Nanobody design against a DUF4242 domain-containing protein

Target, a DUF4242 domain-containing protein from a Chloroflexota bacterium: MNYYLAEMKLRVDAGSDLSWIRQVLDAACRRVDGASPGLKILSAVHIPDDGRLSCIVTAAGREDVQRLFDIALLPSARVLEVVDV

Starting nanobody, numbered sequentially along the chain: QVQLVESGGGLVQPGGSLRLSCAASGFTVSTASMGWYRQAPGKQRELVARFFGGLPTSYADSVKGRFTISGDNAKNTVYLQMNSLKPEDTAVYYCNAQFIDYSDGNTVRNYWGQGTQVTVSS

In silico complex, binder last:
Amino acid sequence: MNYYLAEMKLRVDAGSDLSWIRQVLDAACRRVDGASPGLKILSAVHIPDDGRLSCIVTAAGREDVQRLFDIALLPSARVLEVVDV
Amino acid sequence: QVQLVESGGGLVQPGGSLRLSCAASGFTVSTASMGWYRQAPGKQRELVARFFGGLPTSYADSVKGRFTISGDNAKNTVYLQMNSLKPEDTAVYYCNAQFIDYSDGNTVRNYWGQGTQVTVSS
């Protein structure tokens, strides 16, 4: 399993509750578990000053991470392989 | 123009049932995070049920087994079926929609209905 940083531009109207975004990502992971084993969201944060959503994801490969965002009906993400320090 | 129109609230005796409806326009509910929230006097607004992608994604613990969120994509409408109602379910119920507006740089938009009163009383 490898670690990935997935990020996208995502602006947010004031007063929005973004907890549904984590819920849909977790649900998408469960929906593909048989086809993409080990796909898991380790963390998801929204950076208000930067207007970005940033996720750390474990997966077998980059394409699994990109498929995750498609299944979650979220914008396309830039996906980078990273290492834990 | 985004609009959420709630209906189905009213007065009901304990143990009774109501079905709330939220008819949406200006966006497609099948690609939105749709939710029901409630607010009782003197309390904070709380999430009751949330629906995304044709499936319930969460329920408040206090309503599990009694309330069911569902949708009808052909009518662009989301429902809350409330069974075995209790006096503590008395509140204003609000429909909420959140969706990503791709035309404006991927912005999560957040809209609320005006609310519908549910009163559970003898």
């Amino acid at each position: 399993m490898n670690y990935y940083l997935a990020e996208m531009k995502l602006r947010v109207d004031a007063g929005s509750d973004l907890s549904w975004i984590r819920q849909v990502l977790d649900a998408a992971c469960r929906r593909v578990d048989g086809a993409s084993p080990g796909l898991k969201i380790l963390s998801a944060v929204h950076i208000p000053d930067d207007g970005r959503l940033s996720c750390i994801v474990t997966a077998a490969g980059r394409e699994d991470v990109q498929r995750l965002f498609d299944i979650a009906l979220l914008p396309s993400a830039r996906v980078l392989e990273v290492v834990d320090v | 123009q985004v609009q959420l129109v709630e209906s189905g609230g009213g007065l009901v005796q304990p143990g009774g049932s109501l079905r709330l409806s939220c008819a949406a326009s200006g966006f497609t509910v099948s690609t939105a995070s749709m939710g029901w929230y409630r607010q009782a006097p003197g309390k904070q607004r709380e999430l009751v049920a949330r629906f995304f992608g044709g499936l319930p994604t969460s329920y408040a613990d206090s309503v599990k087994g009694r309330f069911t969120i569902s949708g009808d994509n052909a009518k662009n409408t989301v429902y809350l079926q409330m069974n075995s109602l209790k006096p503590e379910d008395t509140a204003v119920y609000y429909c909420n929609a959140q969706f990503i507006d791709y035309s404006d740089g991927n912005t999560v938009r957040n809209y609320w209905g005006q609310g519908t009163q549910v009163t559970v009383s003898s």

All structures and effects on binding described here are a model's predictions, and none was measured.

Step 1. The replacement S30→N changed a CDR1 serine of the binder that had no steady contact with the target. The binder was predicted to bind about as well as before, so the starting design remained the baseline. The asparagine only grazed target L73, probably too lightly to matter.

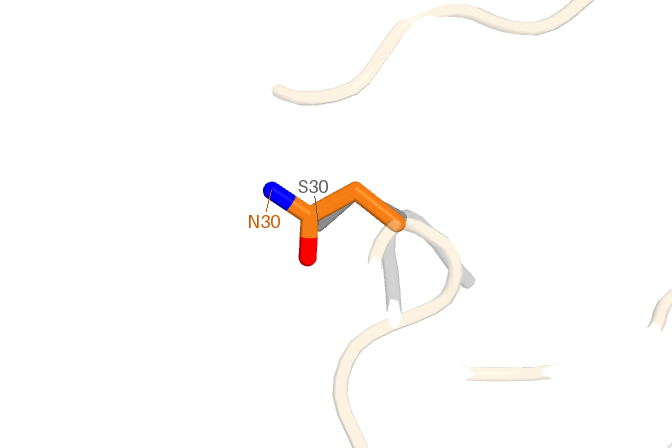
S30→N, with the old side chain gray and the new one orange; target residues, blue in these close-ups, are too distant to be drawn. In every panel, a dashed line is a polar contact in that particular model; the text counts only contacts that most of the models share.

Step 2. T57→Q lengthened a CDR2 side chain that likewise had no steady contact. With this replacement, predicted affinity stayed put, and it was not kept. The glutamine found no lasting partner either, although binder L55 came to rest against target A27.

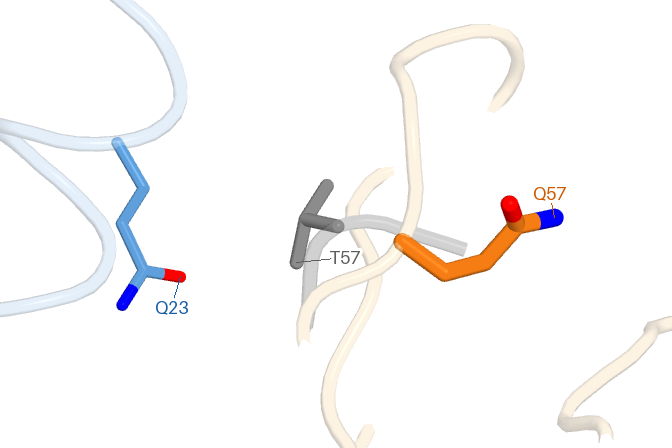
T57→Q, shown with target Q23.

Step 3. S58→D, Q98→F, Y102→W and R109→D were made together. Binder S58 had no steady contact, but Q98 lay against target S16 and W20, hydrogen-bonding to W20 and the D17 backbone. Binder Y102 touched target P75 and bonded to the L73 backbone, and R109 formed a salt bridge with target D13. Computed binding strength was far lower than for the baseline, and the set was dropped. The model could not place the variant reliably. Facing D13 with a like charge and removing the polar group at 98 were plausible causes, but neither was tested alone.

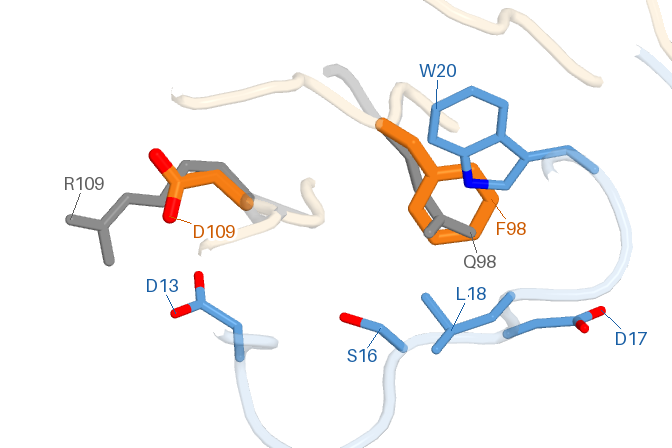
Q98→F and R109→D, with the variant laid onto the earlier pose, beside target D13, S16, D17, L18 and W20.

Step 4. This step combined S30→A, I100→E, G105→D and T107→N. In the binder, S30 had no steady partner, I100 nestled among target L10, W20 and P75, G105 brushed target R11, and T107 leaned on that same arginine. The replacements were predicted to make binding far worse and were discarded. Again no trustworthy arrangement of the complex emerged. Burying a carboxylate among nonpolar side chains is costly, which made I100→E the leading suspect, though only by inference.

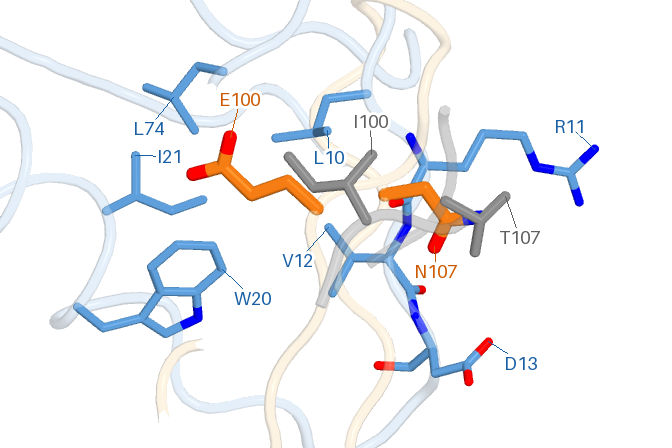
I100→E and T107→N, with the variant laid onto the earlier pose, beside target L10, R11, V12, D13, W20, I21 and L74.

Step 5. S30→D put a negative charge on the binder's unengaged CDR1 position. Expected affinity hardly moved, and the serine stayed. Like asparagine, aspartate merely skimmed target L73, suggesting that this position lay too far out for either to help.

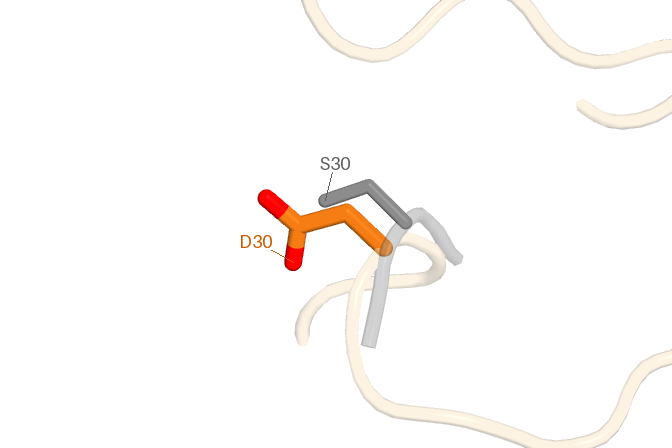
S30→D, with no target residue near enough to be drawn.

Step 6. V108→W enlarged a CDR3 residue that touched target L10, V12 and L18 and made backbone-to-backbone hydrogen bonds with R11 and D13. Modelled binding was weaker than for the baseline, so valine was retained. The tryptophan preserved the backbone bonds and the L10 and V12 contacts, and exchanged L18 for target W20, I21 and L74. Binder F52 reached target A72, but I100 lost target W20, and Q98 and Y102 lost their hydrogen bonds to the target backbone. The large ring probably made room for itself at its neighbours' expense.

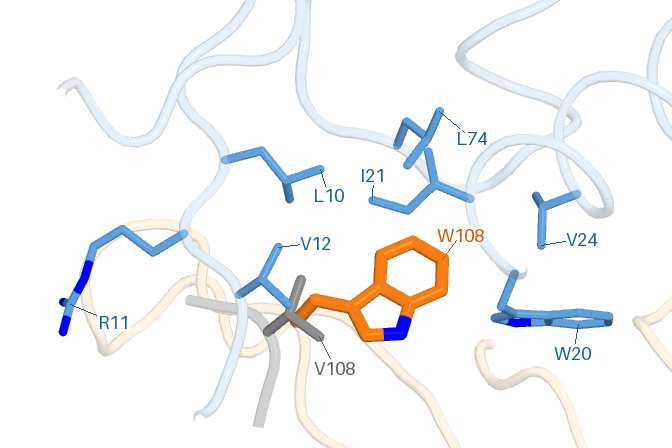
V108→W among target L10, R11, V12, W20, I21, V24 and L74.

Step 7. Y102→R replaced the CDR3 tyrosine that rested on target P75 and hydrogen-bonded to the L73 backbone. The change was predicted to make the nanobody bind better, and this variant became the baseline. Arginine kept both interactions. Binder T57 gained a hydrogen bond to target Q23, while N106 lost its hold on target K9 and L10. Arginine suits such a site, with a chain that can lie along proline and a tip that can donate to backbone carbonyls, but the contacts did not clearly explain its advantage.

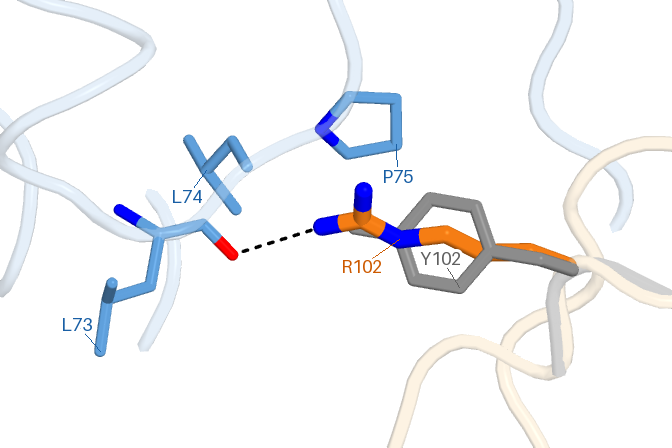
Y102→R beside target L73, L74 and P75.

Step 8. S33→T, F52→Y, G105→I and T107→F came as a group. Binder S33 touched target W20, and F52 covered W20, V24 and L73. Binder G105 lay lightly against target K9 and R11, and T107 against R11. With these replacements, predicted affinity fell sharply, and none was adopted. T33 kept its contact, Y52 left W20 and bonded to the target backbone at A72 and L73, I105 met target R11, and F107 spread over target R11, V12 and D13. Binder R50 found polar partners in target D17, S19 and Q23. However, binder D104 lost a backbone hydrogen bond to target R11, and N110 let go of target G15 and S16. The new contacts perhaps came with a poorer CDR3 fit, but no single replacement could be blamed.

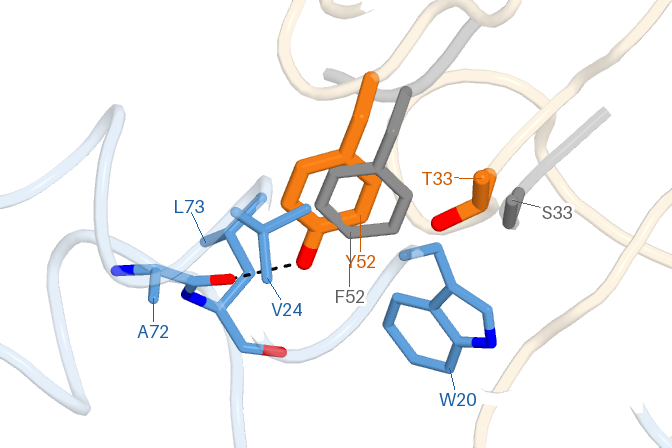
F52→Y and S33→T with target W20, V24, A72 and L73.

Step 9. Q98→K altered the CDR3 glutamine that touched target S16 and W20 and hydrogen-bonded to W20 and the D17 backbone. Computed binding strength was higher than for the baseline, and the lysine was carried forward with R102. Its only steady contact was target W20. Elsewhere, binder T31 gained target L73, F52 traded W20 for A72, and N106 recovered its bond to the K9 backbone, while binder T57 lost its bond to target Q23 and T107 stopped leaning on R11. Lysine can lie favorably along a tryptophan ring, and its charge may have suited the nearby target D17, although no salt bridge appeared.

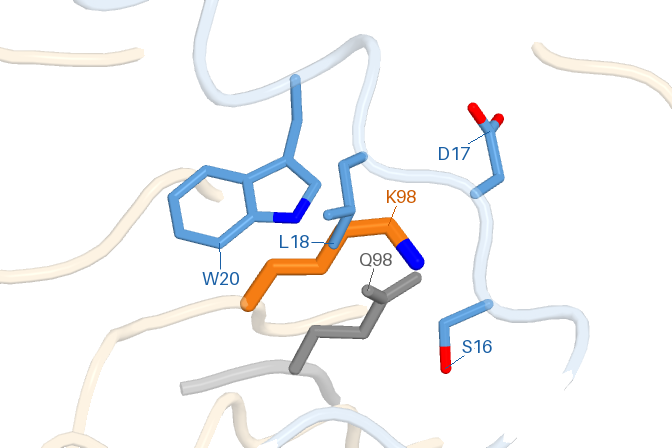
Q98→K near target S16, D17, L18 and W20.

Step 10. F52→L and G53→L were combined with the reversions K98→Q and R102→Y. Binder F52 touched target V24, A72 and L73, G53 grazed R31, K98 lay on W20, and R102 on P75. This variant was predicted to bind worse and was set aside. The pose shifted, leaving L52 on target W20 and L53 without a steady partner, while Q98 and Y102 regained their original hydrogen bonds. Undoing two favorable replacements probably contributed, though the leucines' share could not be separated.

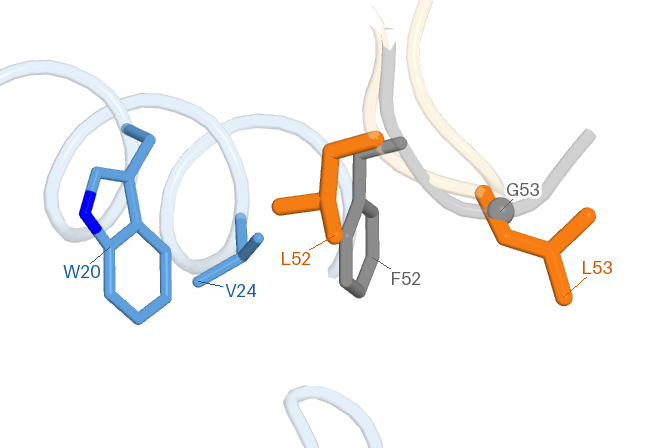
F52→L and G53→L, with the old binder laid onto the new pose, beside target W20 and V24.

Step 11. T107→R replaced a CDR3 threonine that, in this baseline, hydrogen-bonded to target R11. Affinity was expected to stay about the same, and the baseline stood. The arginine formed a salt bridge with target D13 but also lay against the positively charged R11, and binder V108 lost target V12. The gain and the costs may have cancelled.

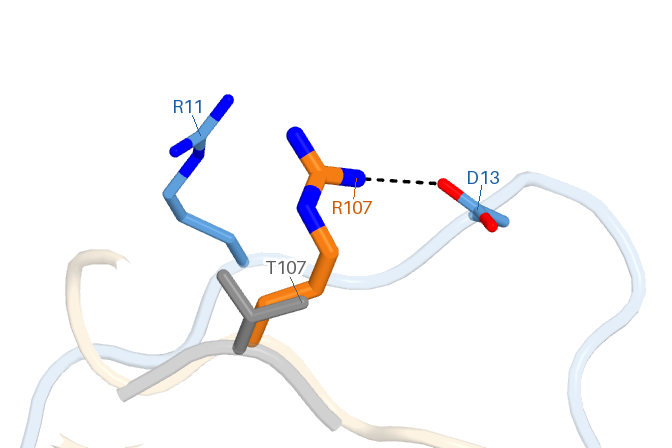
T107→R with target R11 and D13.

Step 12. N106→I changed a CDR3 asparagine that hydrogen-bonded to the target's K9 backbone, touched L10 and P75, and paired backbone to backbone with R11. Predicted binding strength was lower than for the baseline, so asparagine stayed. Isoleucine kept the R11 pairing and touched K9, but lost the other interactions. Binder I100, R102 and V108 also lost target L10, P75 and L18, respectively. A branched side chain with no hydrogen-bonding group apparently seated the loop less well.

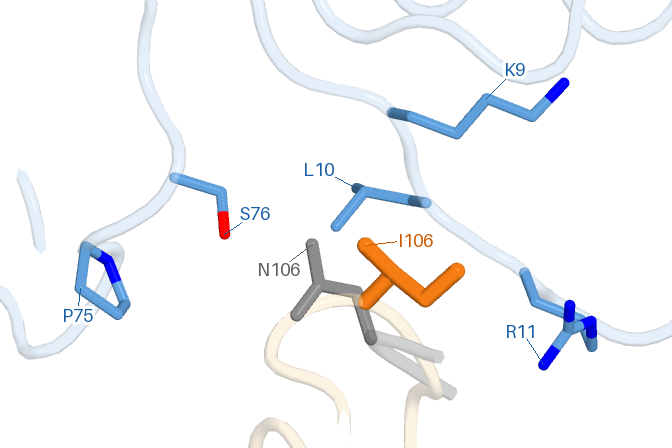
N106→I among target K9, L10, R11, P75 and S76.

Step 13. N106→Y put an aromatic ring in place of the same binder asparagine, with its links to target K9, L10, R11 and P75. The replacement was predicted to make binding far worse and was rejected. Tyrosine retained the R11 pairing and touched P75, but lacked the K9 bond and L10 contact. Binder T107 leaned on target R11, and R102 again came away from P75. Taken with isoleucine, this suggested that the site favored a compact polar side chain able to reach the target backbone.

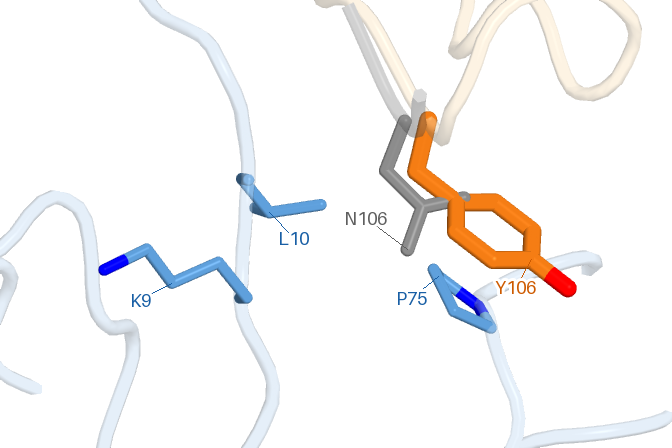
N106→Y beside target K9, L10 and P75.

Step 14. R50→L, F52→M, P56→Q and K98→I were introduced together. Binder R50 brushed target W20 and Q23, F52 covered V24, A72 and L73, P56 brushed R30, and K98 rested on W20. With this set, modelled affinity decreased, and the baseline was unchanged. M52 touched target V24 and A27, I98 stayed on W20, and L50 and Q56 made only glancing contacts. Binder T31, S33 and R102 lost target L73, W20 and P75, respectively. Thinner packing or the missing lysine charge might have been responsible, but neither was isolated.

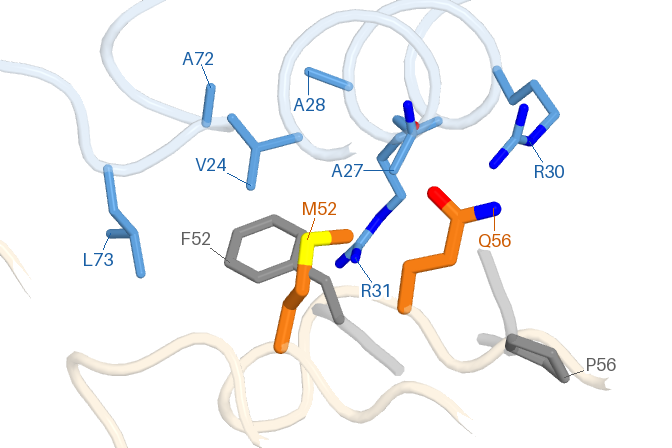
F52→M and P56→Q with target V24, A27, A28, R30, R31, A72 and L73.

Step 15. F99→L shrank a CDR3 residue that made only faint contact with target W20. Computed binding strength was far below that of the baseline, and phenylalanine was kept. Leucine touched W20 just as faintly, so direct contact did not explain the drop. Binder T31 lost target L73, N106 lost L10, and T107 lost its bond to R11, hinting that the ring had supported the shape of the binding loops.

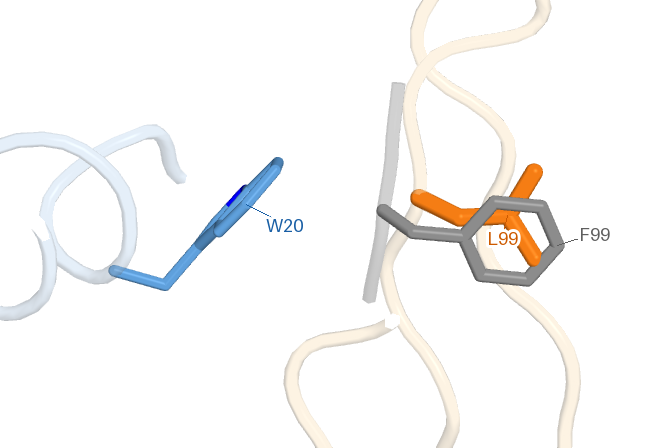
F99→L beside target W20.

Step 16. This step joined S33→M, F52→I, P56→S and T107→R. Binder S33 touched target W20, F52 covered V24, A72 and L73, P56 skimmed R30, and T107 hydrogen-bonded to R11. The combination was predicted to make the nanobody bind better, and all four replacements entered the baseline. M33 spanned target W20 and V24, I52 touched V24, and S56 grazed A27. Binder L55 settled against target A28 and R31, and the G54 backbone hydrogen-bonded to R31, while T31 lost target L73 and V108 lost V12. R107 again bridged to target D13 beside R11. Since T107→R alone had made little predicted difference, the gain probably involved a closer fit of CDR1 and CDR2 to the target helix, though no one replacement could be credited.

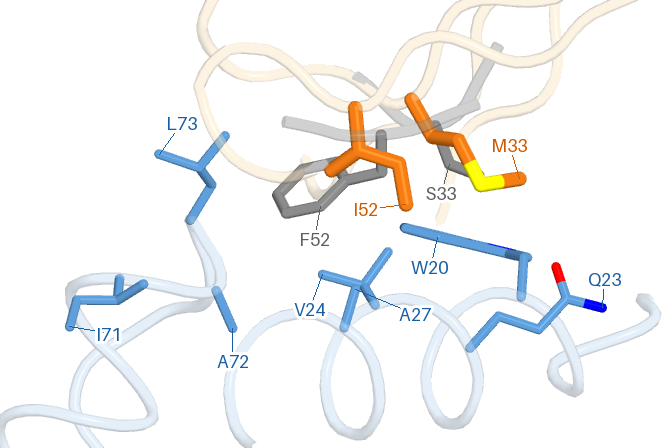
F52→I and S33→M among target W20, Q23, V24, A27, I71, A72 and L73.

Step 17. N110→H changed a CDR3 residue that by then had no steady target contact. Predicted affinity stayed level, and the replacement was not taken up. Histidine touched target D17 and hydrogen-bonded to its backbone and to W20, and the binder's L55 backbone bonded to target R31. These bonds may only have replaced ones otherwise made with water.

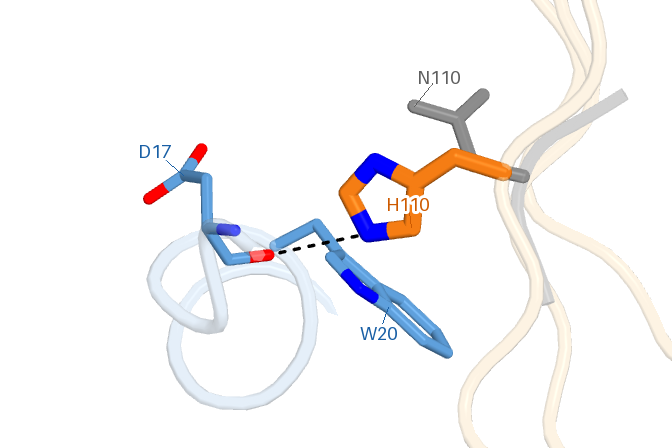
N110→H with target D17 and W20.

Step 18. G53→F added a ring to a CDR2 glycine that grazed target L73. Modelled binding strength was level with the baseline, and glycine remained. Phenylalanine, like leucine in step 10, found no steady contact, so side chains here probably pointed clear of the target.

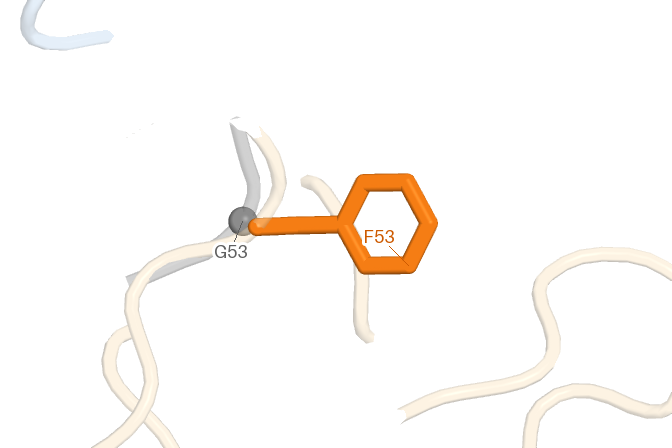
G53→F, with no target residue close enough to be drawn.

The best design overall came from step 16 and carried S33→M, F52→I, P56→S, Q98→K, Y102→R and T107→R. It was predicted to bind far better than the starting nanobody, with a confidently modelled interface.

Final sequence: QVQLVESGGGLVQPGGSLRLSCAASGFTVSTAMMGWYRQAPGKQRELVARFIGGLSTSYADSVKGRFTISGDNAKNTVYLQMNSLKPEDTAVYYCNAKFIDRSDGNRVRNYWGQGTQVTVSS

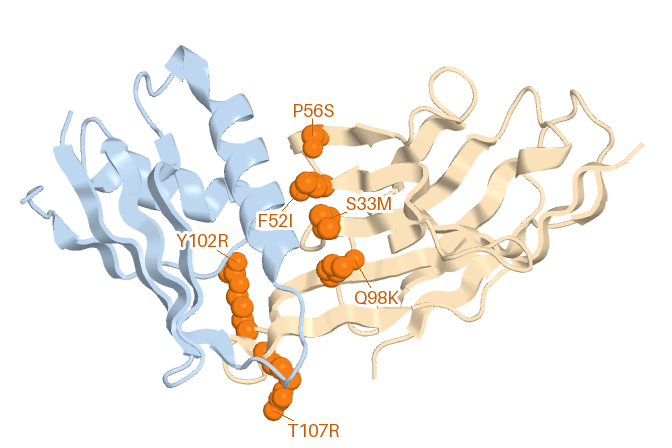
The whole final complex, with the target pale blue, the binder pale orange, and side chains that differ from the start as orange spheres.

For this target, the predictions favored a CDR3 that paired its backbone with target R11 through binder positions 106 and 108, and covered the nonpolar patch of target L10, L18, W20, L74 and P75 with medium aliphatic side chains, I100 and V108. They favored compact, polar asparagine at binder 106, lysine at 98 against target W20, arginine at 102 along target P75 and the adjoining backbone, and phenylalanine at 99, apparently as internal support. Binder D104 and R107 formed salt bridges with target R11 and D13, although R107 alone brought no predicted gain.

On the target helix, the favored design placed nonpolar M33 and I52 against target V24, with M33 also reaching W20, a pair supported only as part of a combination. Binder L55 covered target A27, A28 and R31, helped by a hydrogen bond from the G54 backbone to R31.

The predictions argued against tryptophan at binder 108, isoleucine or tyrosine at 106, and leucine at 99. Acidic residues at 100 and 109 looked unfavorable too, though each was tried only in a group. The single replacements at 30, 53, 57 and 110 made little difference. Throughout, added contacts were a poor guide unless the rest of CDR3 kept its fit.